The starting design is a nanobody (VHH) directed at the arginyl-tRNA synthetase N-terminal domain-containing protein from Flavobacteriaceae; the target sequence may represent a single domain. All structures here are predictions, and the changes in binding are a computational model's assessment of those interfaces, not measurements.

Target sequence: MRNLQEILKQHTQKAVEQLFSVQLENIELQQTKKEFEGDITIVIFPMLRQIKGNPEQIGQQIGTFLQENVKEVESFNVIKGFLNFSNFGFLLH

Starting design: QVQLVETGGGLVQPGGSLRLSCAASGFTINPFLRGWARQVPGKGLEWVSYIDDDGSTWYQDSVKGRFTISRDNAKSTVYLQMNSLKPEDTAVYYCATVSEDYYYPLTGLSWGQGTQVTVSS

Predicted starting complex, target first:
């Protein structure tokens, strides 16, 4: 059985390689803060060492890629450099 | 906890210049990214520029060539030189720092109180 965090990390590396031609070394995942919508968060700020750009636009591009390619991702939002995901996998929690 | 104080805002005519300063104090050891965002009246917050700990910079397209970010690590200060100012640059400017404190990821993003920049005849 696949871990949702592992799935998100793997597909985020793919997204970044395809979108920005960069191989990320570090992908930070967190539980989404209560004040935001979502269950799992990818933090964009560490990526800015390797991808210079608008944090909100970077997050939007990655989120769109994952929503299109990862069935477990139901929806996403980007707030202040945090990419938040809601996904079907959490129905079992 | 880091405290950030912005200075250098004010009223300026179109085409003028301002230099913003952001001094950091507190217990934060070393932020890896420092920058500026602005709150345009009636709109959301947008990032303007940032500089990372190796000196690499980023600017949003609307300010490229007009704004220059710099830092003085010995003084824990980041600067934004704003030239050729336009009325659309009118905003409250906030400095921000991001640290790598893994125990407090959202607290690793710290904001100042803001400084008003008004570009008007």
């Amino acid at each position: 059985m696949r871990n949702l965090q592992e799935i998100l990390k793997q597909h985020t590396q793919k997204a970044v390689e395809q979108l920005f031609s960069v191989q990320l070394e570090n992908i930070e995942l967190q539980q989404t803060k209560k004040e935001f919508e979502g269950d799992i968060t990818i933090v964009i700020f560490p990526m800015l060492r390797q991808i210079k750009g608008n944090p909100e636009q970077i997050g939007q591009q990655i989120g769109t890629f994952l929503q299109e390619n990862v069935k477990e991702v139901e929806s996403f939002n980007v707030i202040k450099g945090f990419l938040n995901f809601s996904n079907f996998g959490f129905l079992l929690h | 906890q880091v405290q950030l104080v912005e200075t250098g805002g004010g009223l300026v005519q179109p085409g003028g210049s301002l230099r913003l300063s952001c001094a950091a104090s507190g217990f934060t050891i070393n932020p890896f990214l420092r920058g500026w965002a602005r709150q345009v009246p009636g709109k959301g917050l947008e990032w303007v520029s940032y500089i990372d700990d190796d000196g690499s910079t980023w600017y949003q397209d609307s300010v490229k060539g007009r704004f220059t970010i710099s830092r003085d690590n010995a003084k824990s200060t980041v600067y934004l030189q704003m030239n050729s100012l336009k009325p659309e640059d009118t905003a409250v400017y906030y400095c921000a720092t991001v640290s790598e404190d893994y125990y407090y990821p959202l607290t690793g993003l710290s904001w100042g109180q803001g400084t008003q920049v008004t570009v008007s005849s």

Numbering is sequential along each chain and follows no antibody scheme. The binder sits against a helical stretch of the target, with Phe32 and Leu33 of CDR1 covering target Phe45, Pro46, Leu48 and Arg49. In CDR2, Tyr50 and Trp58 lie along the following loop, while Asp52 and Asp53 pair with target Lys52 and Arg49, respectively. Framework Trp47 joins Val98 and Leu109 of CDR3 around target Phe45, and other CDR3 residues reach target Glu28, Gln30, Lys33 and Phe82. Each round modifies the best design so far, called the template.

## Round 1: position 31

The first change is valine in place of Pro31, a CDR1 residue with no persistent target contact. Computed binding goes up, and the variant becomes the template. Valine makes no persistent contact either, so the contacts do not explain the gain. Removing proline's backbone constraint may help the neighbouring residues settle.

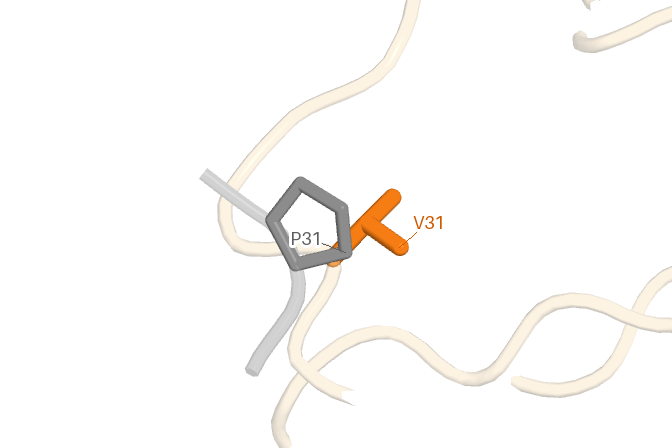
Valine in place of binder Pro31, with the old side chain gray and the new one orange; target residues, blue in these close-ups, are too distant to appear here. Each close-up shows one of several predicted models, with close polar atoms joined by dashes; the text counts only contacts that most of the models share.

## Round 2: position 52

This round tests leucine in place of Asp52, which forms a salt bridge from CDR2 to target Lys52. The modelled interface improves, and the change is carried forward.

Leucine packs against target Leu48 and Arg49, while binder Ser56 gains a hydrogen bond to target Lys52. Binder Leu33 shifts from target Leu48 to Phe45, and the binder's Glu100 loses its salt bridge to target Arg49. Covering leucine and the hydrocarbon stem of arginine is probably worth more here than an ion pair that competes with water.

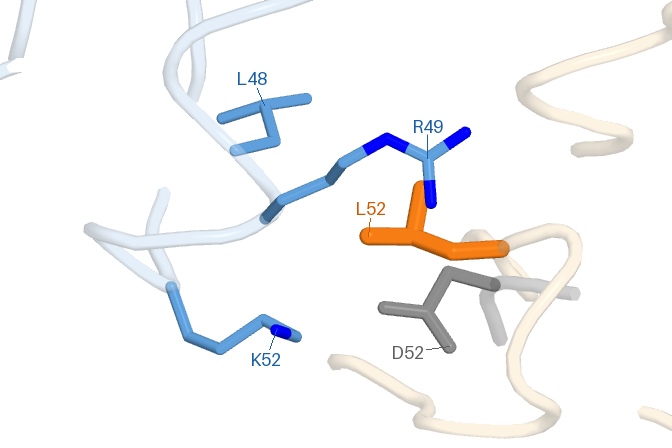
Leucine in place of binder Asp52, with target Leu48, Arg49 and Lys52.

## Round 3: position 52

Next comes tyrosine in place of Leu52, the binder residue now resting on target Leu48 and Arg49. The predicted loss is large, and leucine stays. The variant has no reliable pose from which to read contacts, but a long, rigid ring may be too bulky for this space.

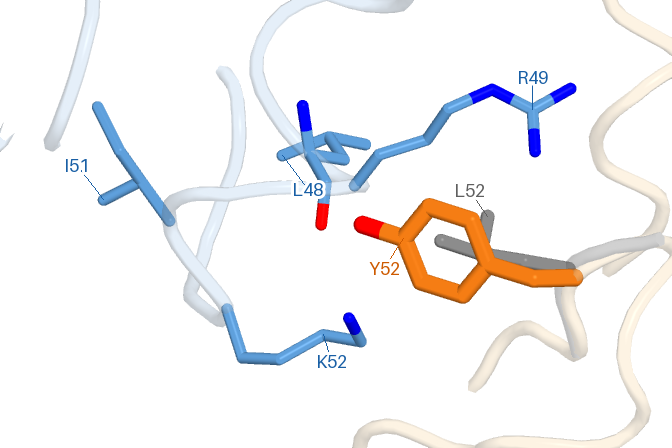
Tyrosine in place of binder Leu52, laid onto the template's pose, with target Leu48, Arg49, Ile51 and Lys52.

## Round 4: position 53

The change is alanine in place of Asp53, a CDR2 residue paired with target Arg49. Computed binding goes down, so the template is unchanged. Alanine makes no lasting contact, and binder Leu52 loses its packing on that arginine. Although binder Glu100 regains its salt bridge to the same residue, it apparently cannot replace an acid at position 53.

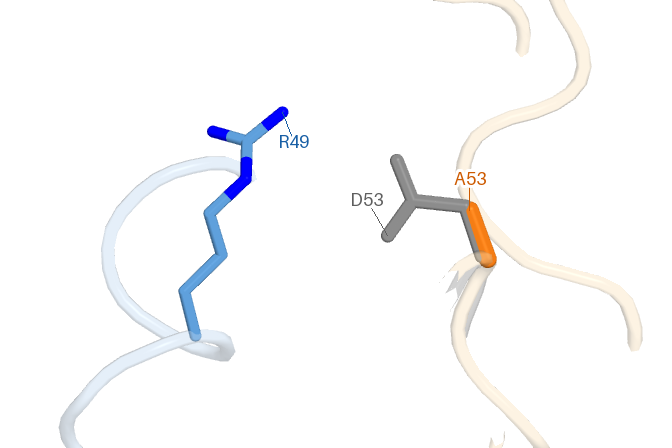
Alanine in place of binder Asp53, with target Arg49.

## Round 5: positions 50 and 52

Two CDR2 changes enter together: threonine in place of Tyr50 and histidine in place of Leu52. The tyrosine packs on target Leu48 and Pro55 and hydrogen-bonds to the backbone of target Gly53; the leucine touches target Leu48 and Arg49.

The pair is predicted to destabilize the complex severely and is discarded. No dependable pose emerges. Both changes reduce the nonpolar surface facing target Leu48, a plausible cause, but their effects cannot be separated.

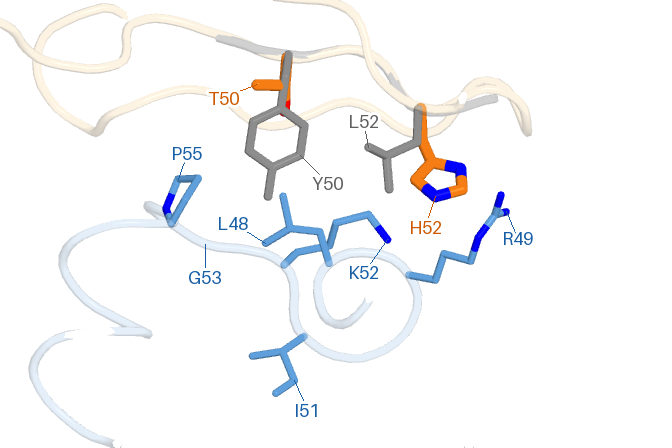
Threonine and histidine in place of binder Tyr50 and Leu52, laid onto the template's pose, with target Leu48, Arg49, Ile51, Lys52, Gly53 and Pro55.

## Round 6: position 50

Phenylalanine in place of Tyr50 keeps the ring that meets target Leu48 and Pro55 and removes the hydroxyl. The result is a predicted loss, and tyrosine is retained. The ring still packs on both residues, but the hydrogen bond to target Gly53 disappears, as does the contact of binder Leu109 with target Lys80. The hydroxyl probably helps fix the ring against the target loop.

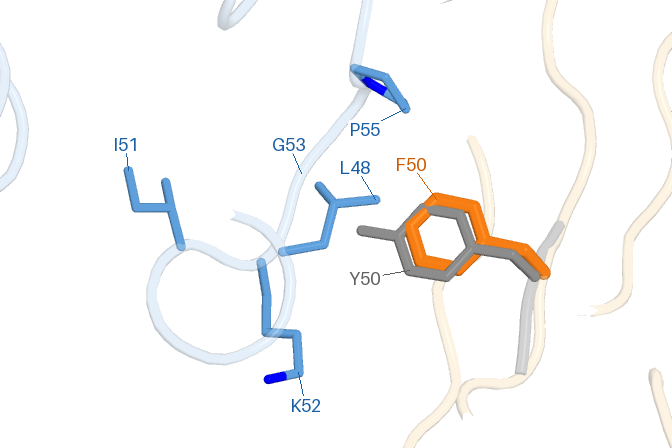
Phenylalanine in place of binder Tyr50, with target Leu48, Ile51, Lys52, Gly53 and Pro55.

## Round 7: positions 32 and 50

This round combines leucine in place of Phe32, which rests on target Arg49, with histidine in place of Tyr50, which contacts target Leu48, Gly53 and Pro55. The modelled interface deteriorates sharply, and neither change is kept.

Binder Leu32 packs on target Phe45, Pro46 and Arg49, but His50 only grazes the tyrosine's former partners. Binder Ser56 also loses its hydrogen bond to target Lys52. Histidine's shorter reach is a likely contributor, although this pair does not isolate it.

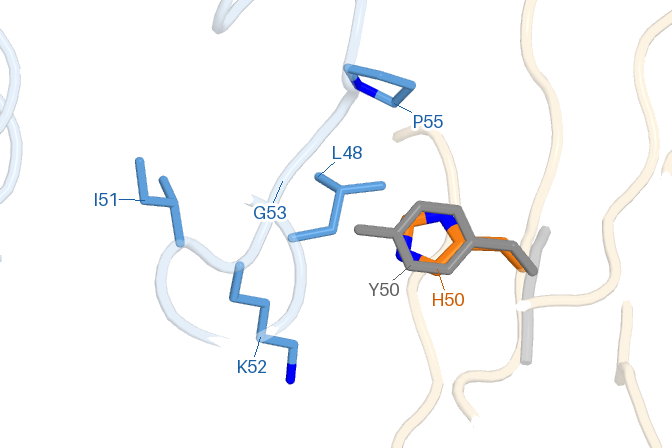
Histidine in place of binder Tyr50, with target Leu48, Ile51, Lys52, Gly53 and Pro55.

## Round 8: position 52

Here the binder receives arginine in place of Leu52, its nonpolar contact with target Leu48 and Arg49. Computed binding goes down steeply, and the template stands. Arginine hydrogen-bonds to the backbone of target Leu48 but brings its positive charge close to target Lys52, which loses its bond to binder Ser56. Repulsion and the loss of leucine's packing likely outweigh the new hydrogen bond.

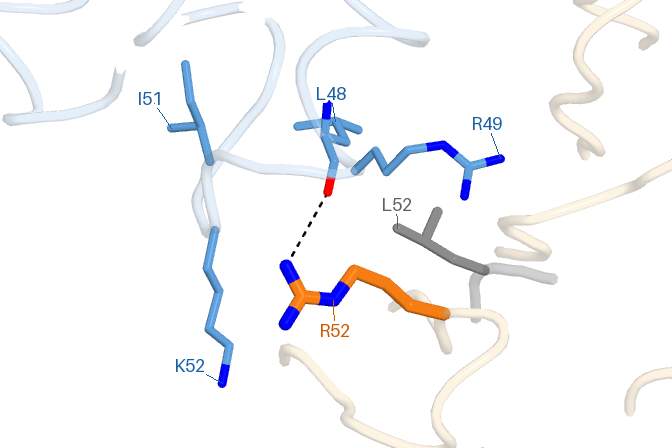
Arginine in place of binder Leu52, with target Leu48, Arg49, Ile51 and Lys52.

## Round 9: position 104

In CDR3, the change is valine in place of Tyr104, which lies against Gln30 on a target strand. Computed binding is essentially unchanged, and the variant is not adopted. Valine has no consistent target contact, and binder Leu109 loses its packing on target Phe82. The tyrosine's contact appears to contribute little.

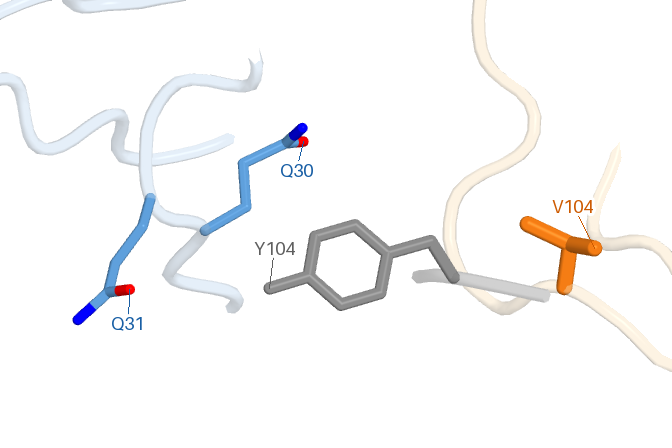
Valine in place of binder Tyr104, with target Gln30 and Gln31.

## Round 10: position 104

Threonine in place of Tyr104 puts a small polar residue where the ring meets target Gln30. The modelled interface holds about level, so tyrosine remains. Threonine only brushes the glutamine. With valine, this suggests a peripheral position that tolerates smaller side chains, polar or not.

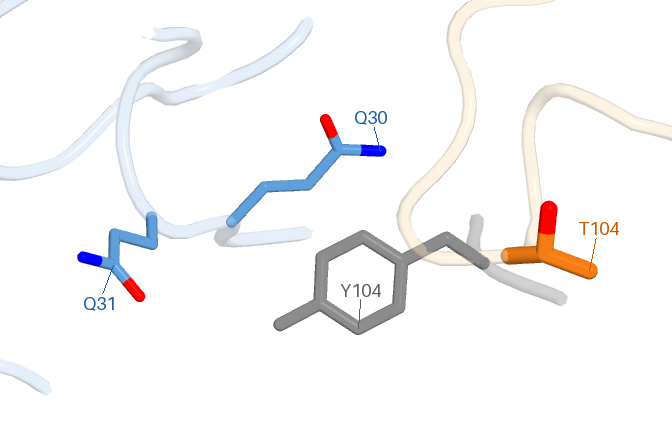
Threonine in place of binder Tyr104, with target Gln30 and Gln31.

## Round 11: position 57

The next change is tryptophan in place of Thr57, a CDR2 residue in marginal contact with target Lys52. There is no clear predicted gain or loss, and the template keeps threonine. Tryptophan's contact is just as marginal, probably because the side chain points away from the interface.

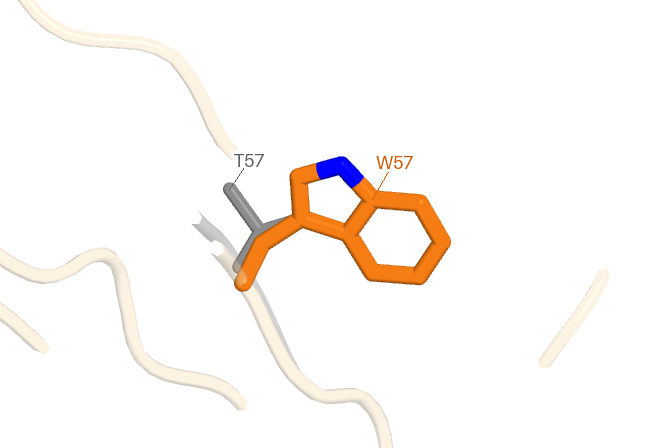
Tryptophan in place of binder Thr57, with no target residue near enough to be drawn.

## Round 12: positions 106 and 108

CDR3 receives isoleucine in place of Leu106, which packs on target Pro46, and leucine in place of Gly108, which has no regular target contact. Together they are predicted to stabilize the complex, and both enter the template.

Binder Ile106 only skims target Glu28 and Gln30, and Leu108 stays out of contact. Between them, however, binder Thr107 gains backbone and side-chain hydrogen bonds to target Glu28. Binder Tyr50 also picks up target Lys52, while Leu33 loses target Phe45. The gain may come from a reshaped CDR3 that presents Thr107 better, but neither change can be credited alone.

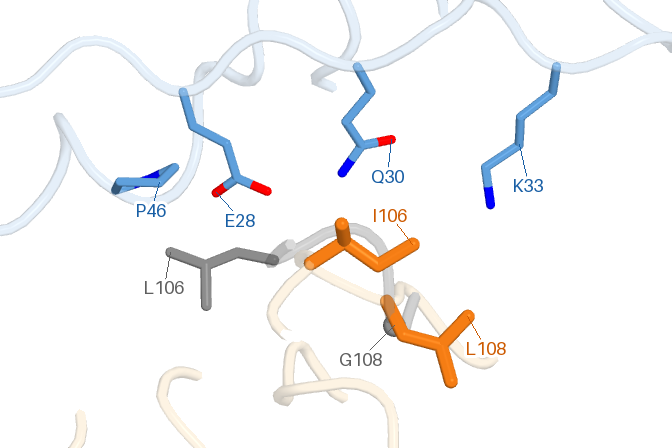
Isoleucine and leucine in place of binder Leu106 and Gly108, with target Glu28, Gln30, Lys33 and Pro46.

## Round 13: position 109

This round tests tyrosine in place of Leu109, a CDR3 residue set against target Phe45, Lys80 and Phe82. A large predicted loss follows, and leucine is kept.

Tyrosine packs on target Val43, Phe45 and Phe82 and hydrogen-bonds to target Glu28. Elsewhere, binder Trp47 loses its hydrogen bond to the backbone of target Lys80, and binder Asp54 loses its salt bridge to target Arg49. The larger ring may gain its local contacts by displacing the rest of the binder.

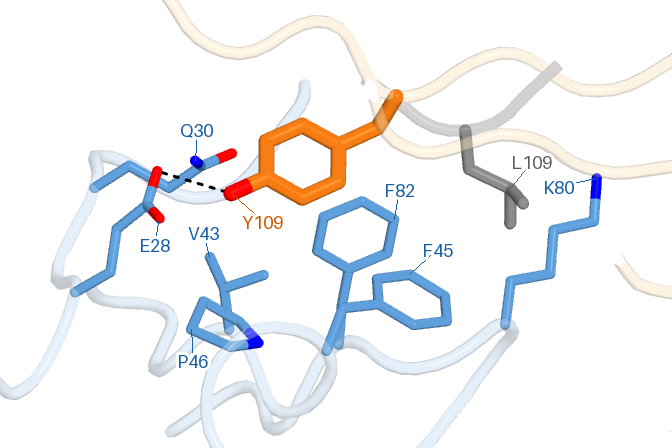
Tyrosine in place of binder Leu109, with target Glu28, Gln30, Val43, Phe45, Pro46, Lys80 and Phe82.

## Round 14: position 50

Glycine in place of Tyr50 removes a side chain that now packs on target Leu48, Lys52, Gly53 and Pro55 and bonds to the glycine's backbone. The modelled interface deteriorates greatly, and the change is dropped.

Position 50 no longer holds any contact. Binder Trp58 reaches target Pro55, but the hydrogen bonds from binder Trp47 to target Lys80 and from binder Thr107 to target Glu28 vanish. Such distant losses suggest that the tyrosine steadies the whole pose.

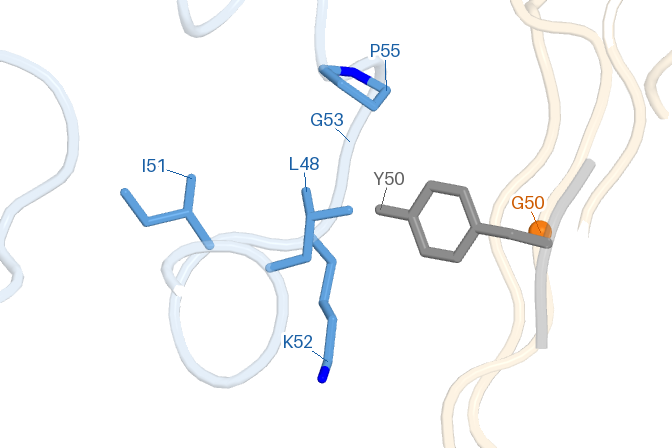
Glycine in place of binder Tyr50, with target Leu48, Ile51, Lys52, Gly53 and Pro55.

## Round 15: position 98

At the base of CDR3, the change is methionine in place of Val98, which touches target Phe45. Computed binding goes down by a wide margin, so valine stays. Methionine still touches the phenylalanine, but the binder's Trp47, Asp54 and Thr107 lose polar links to target Lys80, Arg49 and Gln30, respectively. The longer side chain probably crowds a space that valine already fills.

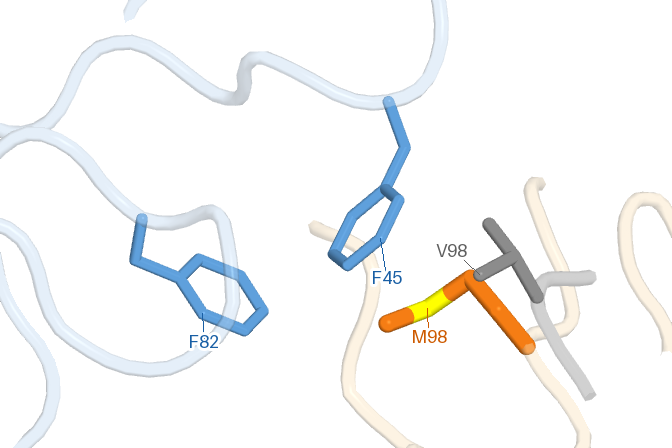
Methionine in place of binder Val98, with target Phe45 and Phe82.

## Round 16: position 50

Phenylalanine in place of Tyr50 is now tested on the current template, where tyrosine spans target Leu48, Lys52, Gly53 and Pro55. It is predicted to destabilize the complex and is not retained. The ring keeps only target Leu48 and Pro55, the backbone hydrogen bond is gone, and binder Leu52 and Asp54 both lose contact with target Arg49. As in round 6, the hydroxyl seems to matter, although the ring alone does better than glycine.

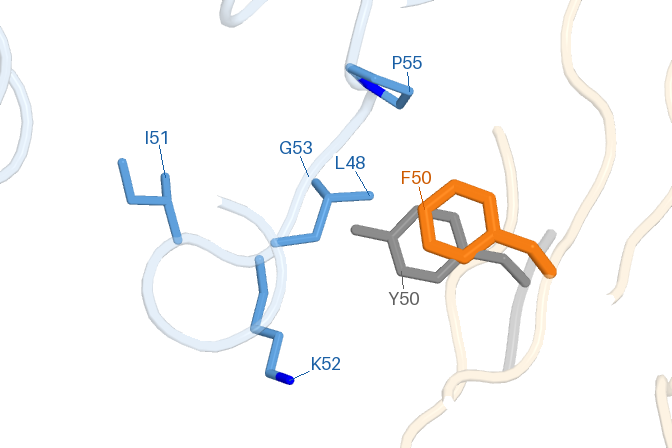
Phenylalanine in place of binder Tyr50, with target Leu48, Ile51, Lys52, Gly53 and Pro55.

## Round 17: position 52

Aspartate in place of Leu52 restores the starting residue where leucine now packs on target Leu48, Arg49 and Lys52. The predicted loss is large, and the template is unchanged. The salt bridge to target Lys52 returns, but leucine's packing goes, along with contacts from binder Phe32, Trp47 and Asp54. Consistent with round 2, this site appears to value a well-fitting nonpolar side chain above charge pairing.

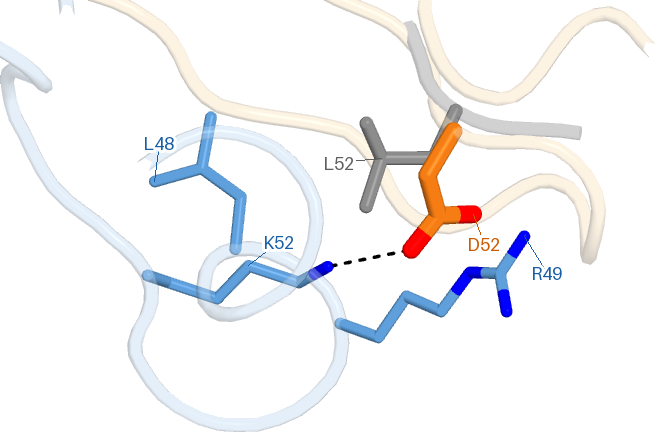
Aspartate in place of binder Leu52, with target Leu48, Arg49 and Lys52.

## Round 18: position 53

The change is tyrosine in place of Asp53, a salt-bridge partner of target Arg49. The modelled interface deteriorates, and aspartate remains. Tyrosine packs against the arginine without balancing its charge, and the binder's Phe32, Trp47 and Tyr50 lose contacts with target Pro46, Lys80 and Lys52, respectively. Taken with alanine, this points to the negative charge as the useful feature.

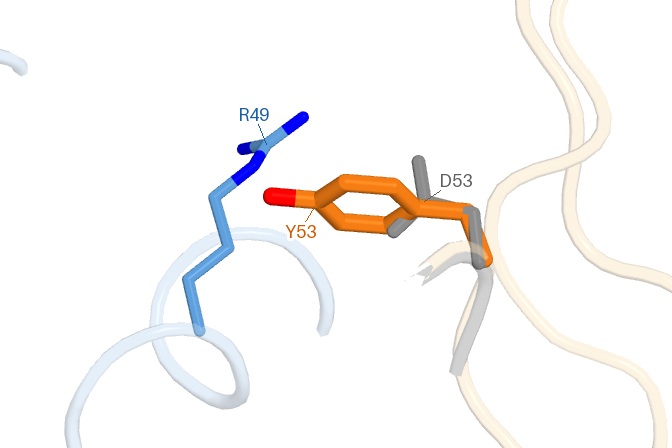
Tyrosine in place of binder Asp53, with target Arg49.

## The resulting design

The best design is the template from round 12, carrying Val31, Leu52, Ile106 and Leu108. Its computed binding is far better than that of the starting design, and its interface is predicted with confidence.

Final design: QVQLVETGGGLVQPGGSLRLSCAASGFTINVFLRGWARQVPGKGLEWVSYILDDGSTWYQDSVKGRFTISRDNAKSTVYLQMNSLKPEDTAVYYCATVSEDYYYPITLLSWGQGTQVTVSS

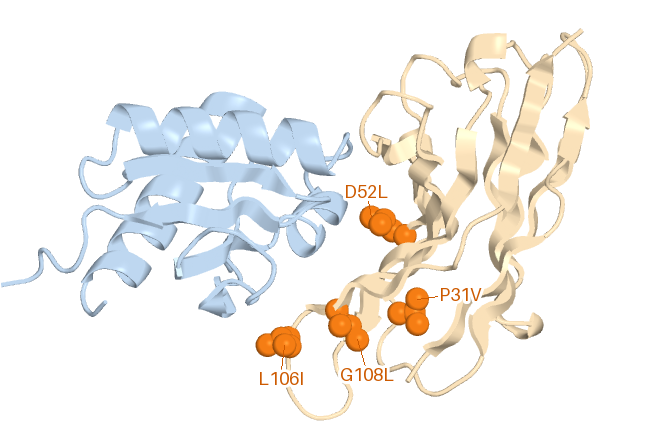
The whole final complex, with the target pale blue, the binder pale orange and the side chains that differ from the start as orange spheres.

## What the predictions favor

Around target Leu48 and the adjoining loop, the predictions favor tyrosine at binder position 50, supplying both a ring and a hydrogen bond to the backbone of target Gly53. Beside it, position 52 does best with leucine; aspartate, arginine and tyrosine are all disfavored. Negative charge belongs at position 53, where aspartate joins binder Asp54 in pairing with target Arg49.

Around target Phe45, the favored side chains are compact and aliphatic: binder Val98 and Leu109 each outperform the larger replacement tried. Framework Trp47 also packs there and bonds to the backbone of target Lys80. Binder Ile106 and Leu108 are favored as a pair, possibly because they let Thr107 bond to target Glu28. Valine is preferred to proline at binder position 31 despite making no contact, while positions 57 and 104 are indifferent to the changes tested.

The predictions argue against stripping the ring or hydroxyl from binder Tyr50, removing the acid at position 53, placing positive charge beside target Lys52, or adding bulk where a smaller side chain already fits.